# Fitting a minibinder to the strands and loops of an L,D-TPase domain

The surface this binder covered was a patch of short strands and neighbouring loops on an L,D-TPase catalytic domain-containing protein from Gammaproteobacteria. It offered positively charged arginines, aromatic rings and glycines with accessible backbone. The binder was a helical miniprotein of 65 residues. Every structure and change in binding here was computed, not measured.

Target sequence: MKHKLIVVPFCLSAVACAPTDPSTMVVDDAGYTHYTMHYTMDNKGSSYFPEKRPATGRKVFIFDPKATAWAAYDAQGNRVKTGSASGGKDFCEDVGRPCRTVTGTFRVYSKKGEECTSSIYPIETNGGAKMPYCMHFNGGYSIHGAYEVPNYNASHGCVRVLPSAAKWLNENFVDVGTTVIVKPYN

Starting binder: QEAISYDELDEILEANGVSYGEFAEEVQKDPSEANPYIQMLKKAGAKDPQSFIRDNFLNPLKEQQ

Structure prediction before any mutation:
């Protein structure tokens, strides 16, 4: 049995700075930039979701995995905000199973603040992954903040939204009882 | 195969003067069959309220480490 010696290059730390707004960052004593949770919200889906829906008397959050976007509607059916979202991918190789976000109509049953963590992920530590501003709507499925919200579905099932969107949703829009609609993937 | 809908839940809650938020809080605290709110669903004719609560109101419990 023969093995190649693989030399893994040492990865030098680098500053991966995206924002330049001084109100969103702090420089530490070593000169590294640290970000606050003040990030821009986008408006992805503003041309996709209708501006009006039938009034239901309840606030509604809609995630459409085909658009990788969300919309918030007030109780009168007026669209309040839209933004980028990333839901569950078709198949999760790390756990060896399908992991699409559950589709259908649900209601938020629990909210937590910035301190919310997963009880499952990462698998290696039996939980602890940050899920800031989590809003659970069906079993372990939630809407939460994430820095990585690509234009494709990338999660284990939760609906990732941008950090500023998660804060706004949690603190200003979503209540226990808010309707959550997850539209079909196809 | 599913027990009840959210619209059916709303009707039961209104008939019993219970808000959705109070119902959600109390069934998370005590999901057992003895819970008065779960008994309320049974009395209203809901089939399998335990599965409805488990699937819609509870995050799966994590094993102890």
């Amino acid at each position: 049995m023969k093995h190649k010696l693989i030399v893994v290059p040492f990865c030098l730390s680098a500053v991966a700075c995206a924002p330049t707004d001084p109100s969103t960052m702090v420089v530490d004593d070593a000169g590294y930039t640290h970000y606050t949770m003040h990030y821009t919200m986008d408006n992805k889906g503003s041309s996709y979701f209708p501006e009006k829906r039938p009034a239901t008397g309840r606030k509604v959050f809609i995630f459409d995995p085909k658009a990788t976007a969300w919309a918030a509607y007030d109780a009168q059916g007026n669209r309040v905000k839209t933004g980028s979202a990333s839901g569950g991918k078709d198949f999760c190789e790390d756990v060896g199973r399908p992991c699409r976000t559950v589709t259908g109509t649900f209601r938020v049953y629990s909210k937590k603040g910035e301190e919310c963590t997963s009880s499952i992920y990462p698998i290696e530590t039996n939980g602890g992954a940050k899920m800031p501003y989590c809003m659970h709507f069906n079993g372990g499925y939630s809407i939460h903040g994430a820095y990585e919200v690509p234009n494709y579905n990338a999660s284990h099932g939760c609906v990732r939204v941008l950090p500023s969107a998660a804060k706004w949703l949690n603190e200003n829009f979503v209540d226990v009882g808010t309707t959550v609609i997850v539209k079909p993937y196809n | 195969q599913e027990a009840i809908s959210y619209d059916e839940l709303d009707e039961i809650l209104e008939a019993n003067g219970v808000s959705y938020g109070e119902f959600a809080e109390e069934v998370q605290k005590d999901p057992s069959e003895a819970n008065p709110y779960i008994q309320m669903l049974k009395k209203a004719g809901a089939k399998d309220p335990q599965s409805f609560i488990r699937d819609n109101f509870l995050n799966p419990l994590k094993e102890q480490q």

In the starting model, the binder's helix 1 set Tyr6 against target Phe106 and Arg107, while its Asp10 formed salt bridges with target Arg58 and Arg107. From helix 2, Tyr20 lay on target Arg107, Val176 and Gly177, and Gln28 rested against target Tyr109 and hydrogen-bonded to its backbone. Helix 4 and the loop after it covered target Tyr109, Asn138 and Gly139. Each mutant was made from the current lead, meaning the best design up to then, and compared with it.

## The strand from Phe106 to Tyr109

With F57N in place, predicted binding was weaker than for the starting design. Binder Phe57, on helix 4, had packed against target Tyr109, and the mutant could not be placed reliably on the target. A small polar amide was probably a poor substitute for a phenyl ring beside that tyrosine.

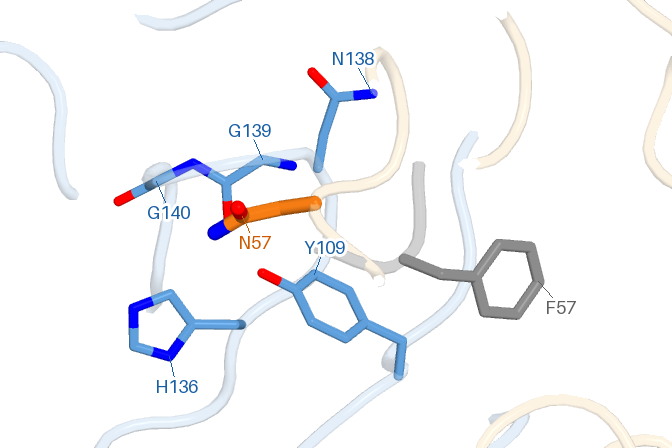
F57N laid onto the earlier design's pose, with the old side chain gray, the new one orange and target residues, including Tyr109, His136 and Asn138, blue. Throughout, dashed lines are the polar contacts of just the one model drawn; the text goes by what most predictions agree on, which may be fewer bonds.

My guess from the models was that Y6F left binding about unchanged. Phenylalanine sat against target Phe106 and Arg107 as tyrosine had, so that packing did not appear to need the hydroxyl. Elsewhere, binder Leu58 gained a backbone hydrogen bond to target Tyr109, while binder Gln28 stopped packing against that residue. The swap was not kept.

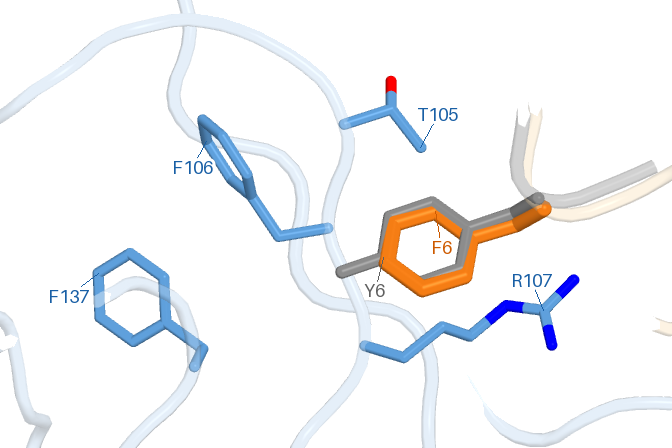
Y6F beside target Thr105, Phe106, Arg107 and Phe137.

The binder was changed by Y20Q, and what followed was a drop in predicted binding. The Tyr20 ring had spanned target Arg107, Val176 and Gly177, whereas glutamine gave no trustworthy pose. A flat ring can lie along both an arginine and a glycine, which a narrow, flexible side chain presumably did less well.

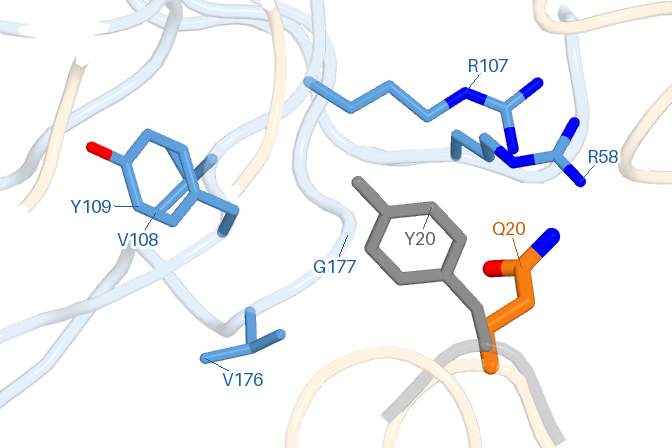
Y20Q laid onto the earlier design's pose, near target Arg107, Val176 and Gly177.

All told, the L58S mutant was predicted to bind more weakly. Binder Leu58, in the loop just past helix 4, had only grazed target Tyr109 and Gly139, yet serine left the binding mode uncertain. Such light contacts hardly explained the loss, though a hydrophobic side chain may have helped to shape the loop.

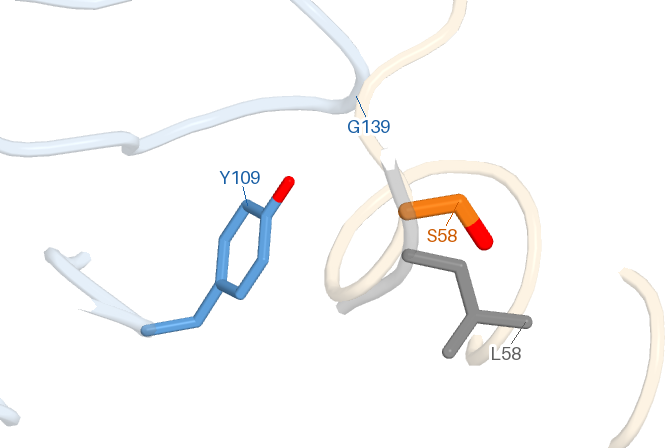
L58S laid onto the earlier design's pose, with target Tyr109 and Gly139.

With Y20F/F57I in place, computed binding was weaker than for the current lead, still the starting design. One swap removed the hydroxyl from the ring over target Arg107, Val176 and Gly177, and the other replaced the ring on target Tyr109 with a branched aliphatic group. No dependable pose emerged, and either swap could have been responsible.

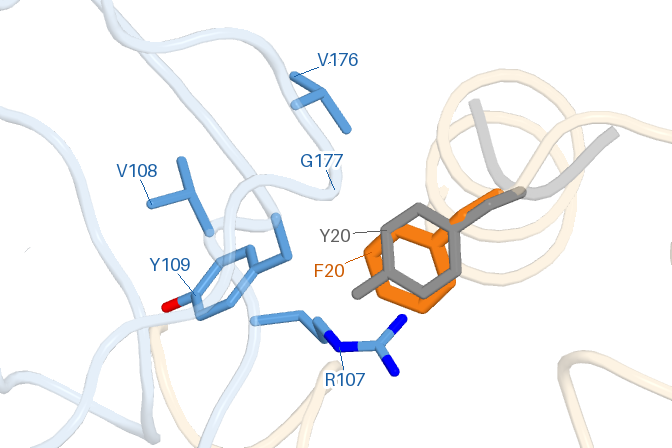
The Y20F swap, with target Arg107, Tyr109, Val176 and Gly177.

My reading of the prediction was that L58I strengthened binding, and this mutant became the current lead. Like leucine, isoleucine only brushed target Tyr109 and Gly139, now along with Gly140. Further down the loop, binder Leu61 gained packing against target Ile120, although binder Lys62 came close to the like charge of target Lys112. Isoleucine branches next to the backbone and restricts its movement, so it may have helped by positioning the loop.

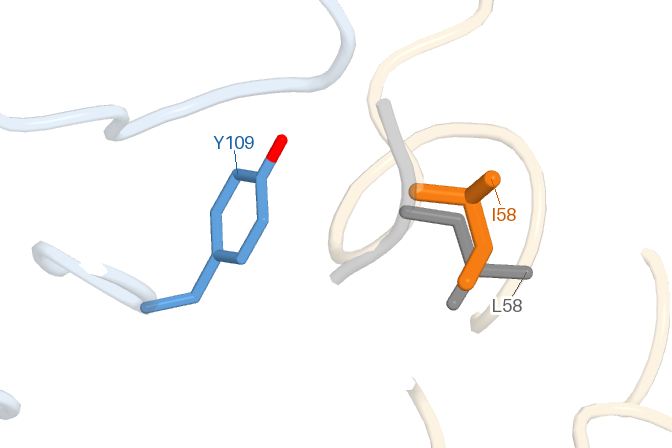
L58I next to target Tyr109.

## The Arg107 patch and the flanking loops

The binder was changed by Y20W/P60H, and predicted binding was impaired. Binder Trp20 still packed against target Arg107 and Gly177 but lost Val176. In the binder's loop, Pro60 had rested on target Gly139, whereas histidine merely skimmed Gly139 and Gly140. Binder Asp55 also lost its backbone hydrogen bond with target Gly139. A new salt bridge from binder Asp7 to target Arg107 apparently did not make up for the looser fit of the pair.

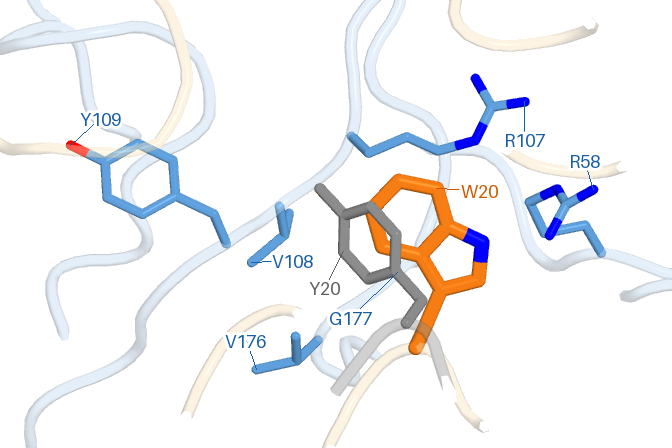
The Y20W swap, with target Arg58, Arg107, Val176 and Gly177.

Overall, Y6F on the L58I background was predicted to bind far more weakly. Binder Tyr6 had lain against target Phe106 and Arg107, and the mutant had no reliable pose to compare. The contacts did not explain why a previously neutral swap cost so much here.

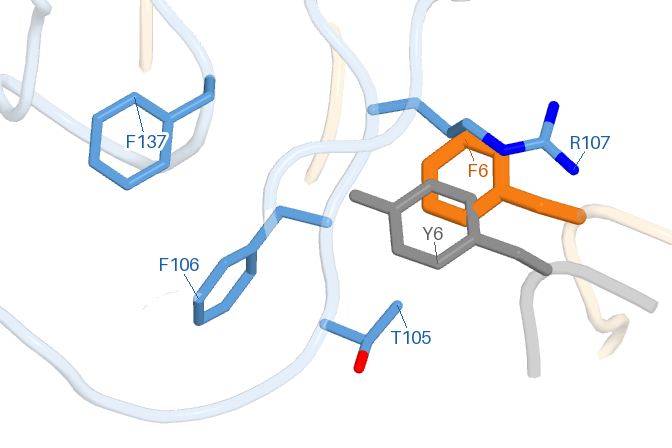
Y6F with target Phe106, Arg107 and their neighbours.

With G21A/L61D in place, modelled binding was stronger than for the current lead, and both swaps were carried forward alongside L58I. On helix 2, Gly21 had scarcely reached target Val176, while alanine's methyl group packed against it. Alanine also generally stabilizes a helix relative to glycine. Binder Asp61 kept leucine's backbone hydrogen bond to target Ser119 and its packing against Ile120. The added packing was a plausible contributor, but neither swap was made alone.

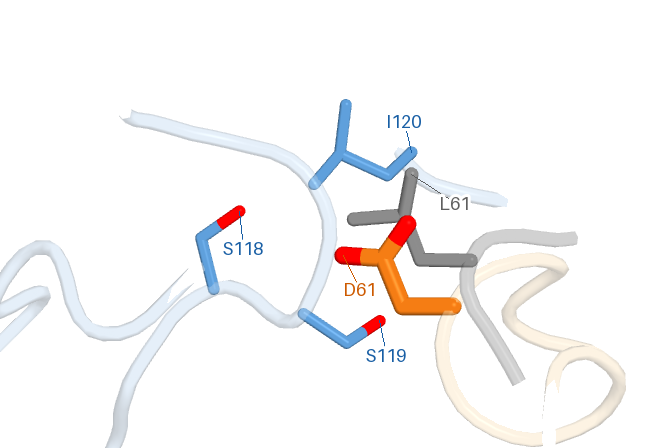
The L61D swap beside target Ser118, Ser119 and Ile120.

Going by the models, my guess was that Y6F, now added to G21A/L58I/L61D, greatly strengthened binding, and it joined the current lead. The ring packed against target Phe106 and Arg107 both before and after. Binder Asp55 gained a backbone hydrogen bond to target Asn138, and binder Ala24 lost its packing against target Tyr109. These modest changes did not account for so large a gain, and the swap's effect seemed to depend on the rest of the binder.

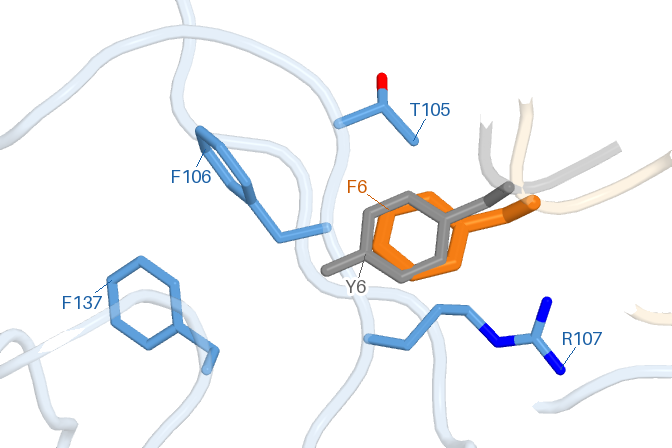
Y6F among target Thr105, Phe106, Arg107 and Phe137.

## The loop around Ser119 and Ile120

The binder was changed by D61I, with a loss of predicted binding as the result. Binder Ile61 retained the backbone hydrogen bond to target Ser119 but no longer packed against Ile120. The binder shifted, and its Gln65 made a backbone-to-backbone hydrogen bond with target Gly157. Leucine and aspartate had both reached Ile120, so isoleucine's branching near the backbone may have mattered more than its hydrophobicity.

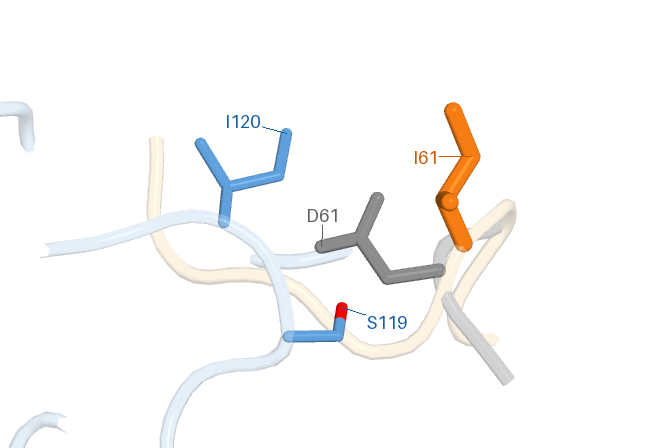
D61I with target Ser119 and Ile120.

All told, the Y20E/D61H mutant was expected to bind far more weakly. Binder Glu20 formed salt bridges with target Arg58 and Arg107 and still lay against Gly177, but the ring's packing on Arg107 and Val176 was gone. Binder His61 preserved the contacts with target Ser119 and Ile120. Exposed salt bridges often repay little of the cost of shedding water, so they may have been a poor trade for the ring, although the histidine could have contributed too.

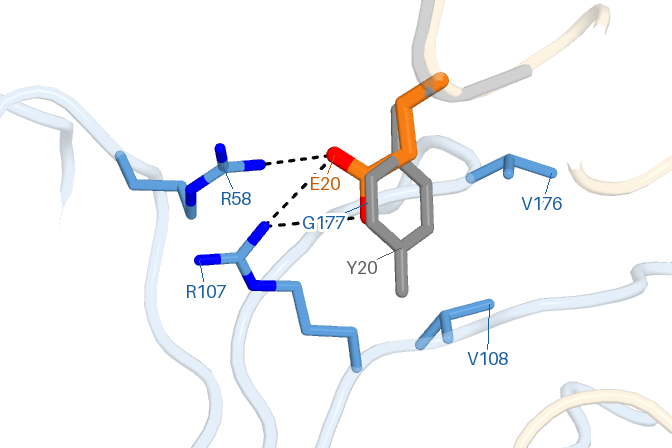
The Y20E swap, with target Arg58, Arg107, Val176 and Gly177.

With Q64E in place, predicted binding was about the same as for the current lead, which was retained. Near the binder's C-terminus, Gln64 had made glancing contact with target Ser119. In a shifted pose, glutamate made equally faint contact with target Tyr121, Gly140 and Cys158. Neither side chain seemed engaged enough to matter.

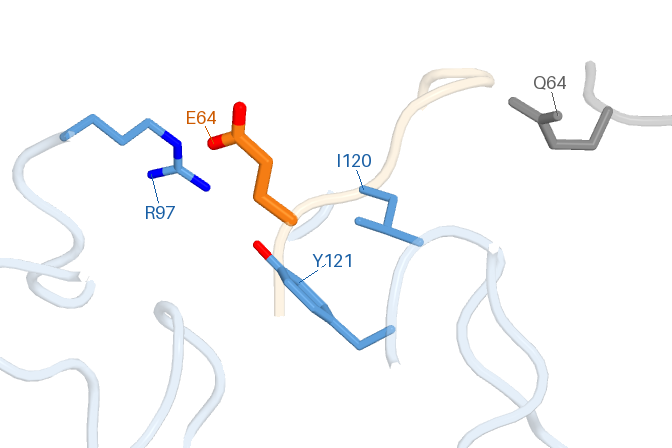
Q64E with the old binder laid onto the new pose, near target Arg97, Ile120 and Tyr121.

## Around Tyr109, His136 and Asn138

My reading of the computation was that Y20S/N56I weakened binding severely. Serine was probably too short to cover target Arg107, Val176 and Gly177 as binder Tyr20 had. On helix 4, isoleucine lacked the amide with which Asn56 had hydrogen-bonded to target Asn138. The mutant had no convincing placement, and the loss could not be divided between the swaps.

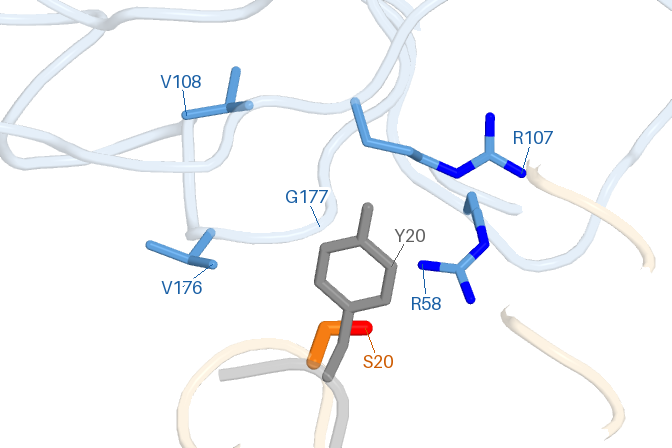
The Y20S swap near target Arg107, Val176 and Gly177.

The binder was changed by F57M/N59T, and a steep fall in predicted binding followed. Methionine still packed against target Tyr109. In the binder's loop, Asn59 had packed against Tyr109, made a backbone hydrogen bond to it and hydrogen-bonded to target His136. Threonine kept the backbone bond and added a hydrogen bond to Tyr109, but gave up the packing and the link to His136. The pose moved, and binder Asp61 came off target Ile120. Asparagine's reach may have mattered, though its replacement was not tested separately.

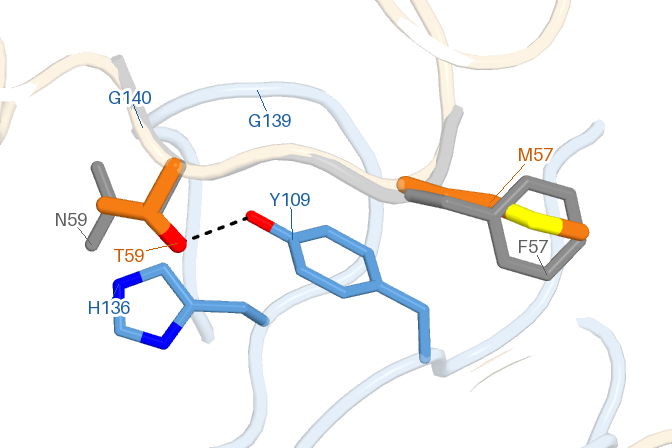
F57M/N59T with target Tyr109, His136, Gly139 and Gly140.

On balance, the I58E mutant was predicted to bind far more weakly. Isoleucine had lightly touched target Tyr109 and Gly139, and glutamate did much the same, also brushing Gly140. However, the binder shifted, and although its Ala24 regained packing against target Tyr109, its Asn59 lost the hydrogen bonds to target Tyr109 and His136. Together with L58S, this suggested that a hydrophobic residue at binder position 58 held its neighbours in place.

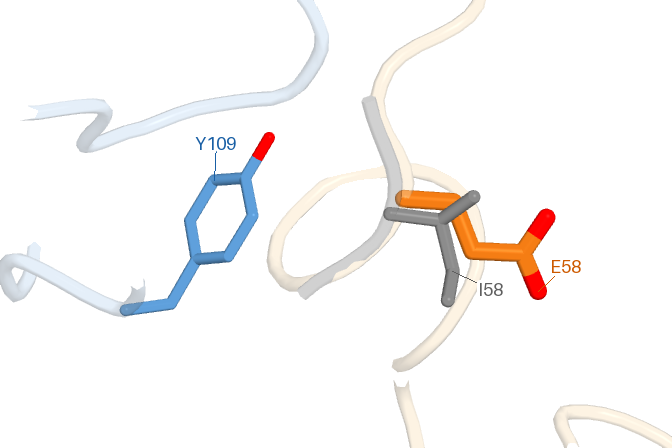
I58E beside target Tyr109.

## The interface as a whole

The best design overall carried Y6F/G21A/L58I/L61D. It was predicted to bind far more strongly than the start, and its interface was modelled with confidence.

Final binder: QEAISFDELDEILEANGVSYAEFAEEVQKDPSEANPYIQMLKKAGAKDPQSFIRDNFINPDKEQQ

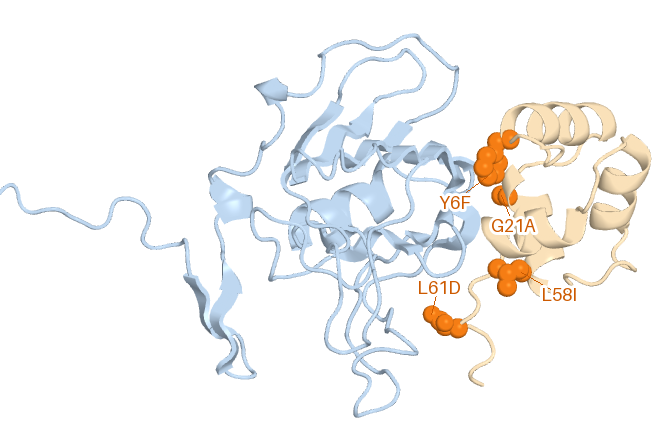
The whole final complex, with the target pale blue, the binder pale orange and the side chains that differ from the start as orange spheres.

Around target Arg107, the predictions favored aromatic rings at binder positions 6 and 20, with binder Asp10, which was never varied, pairing with the arginines. Tyrosine was preferred at 20, although only glutamine was tested there alone. Phenylalanine beat tyrosine at 6 only once G21A/L61D was present, a pair that set a small methyl group against target Val176.

Around target Tyr109 and Asn138, the favored binder had an aromatic Phe57, a hydrophobic Ile58, hydrogen-bonding amides at Gln28, Asn56 and Asn59, and Pro60 against target Gly139. Its Asp61 met target Ser119 and Ile120 through backbone bonding and packing.

The predictions argued against polar replacements at binder positions 20, 57 and 58, and against isoleucine at 61. Mutants that gained a salt bridge or hydrogen bond while giving up established packing often fared worse, so the models favored keeping the rings seated on the target's strand and the binder's loop hydrogen-bonded beside them.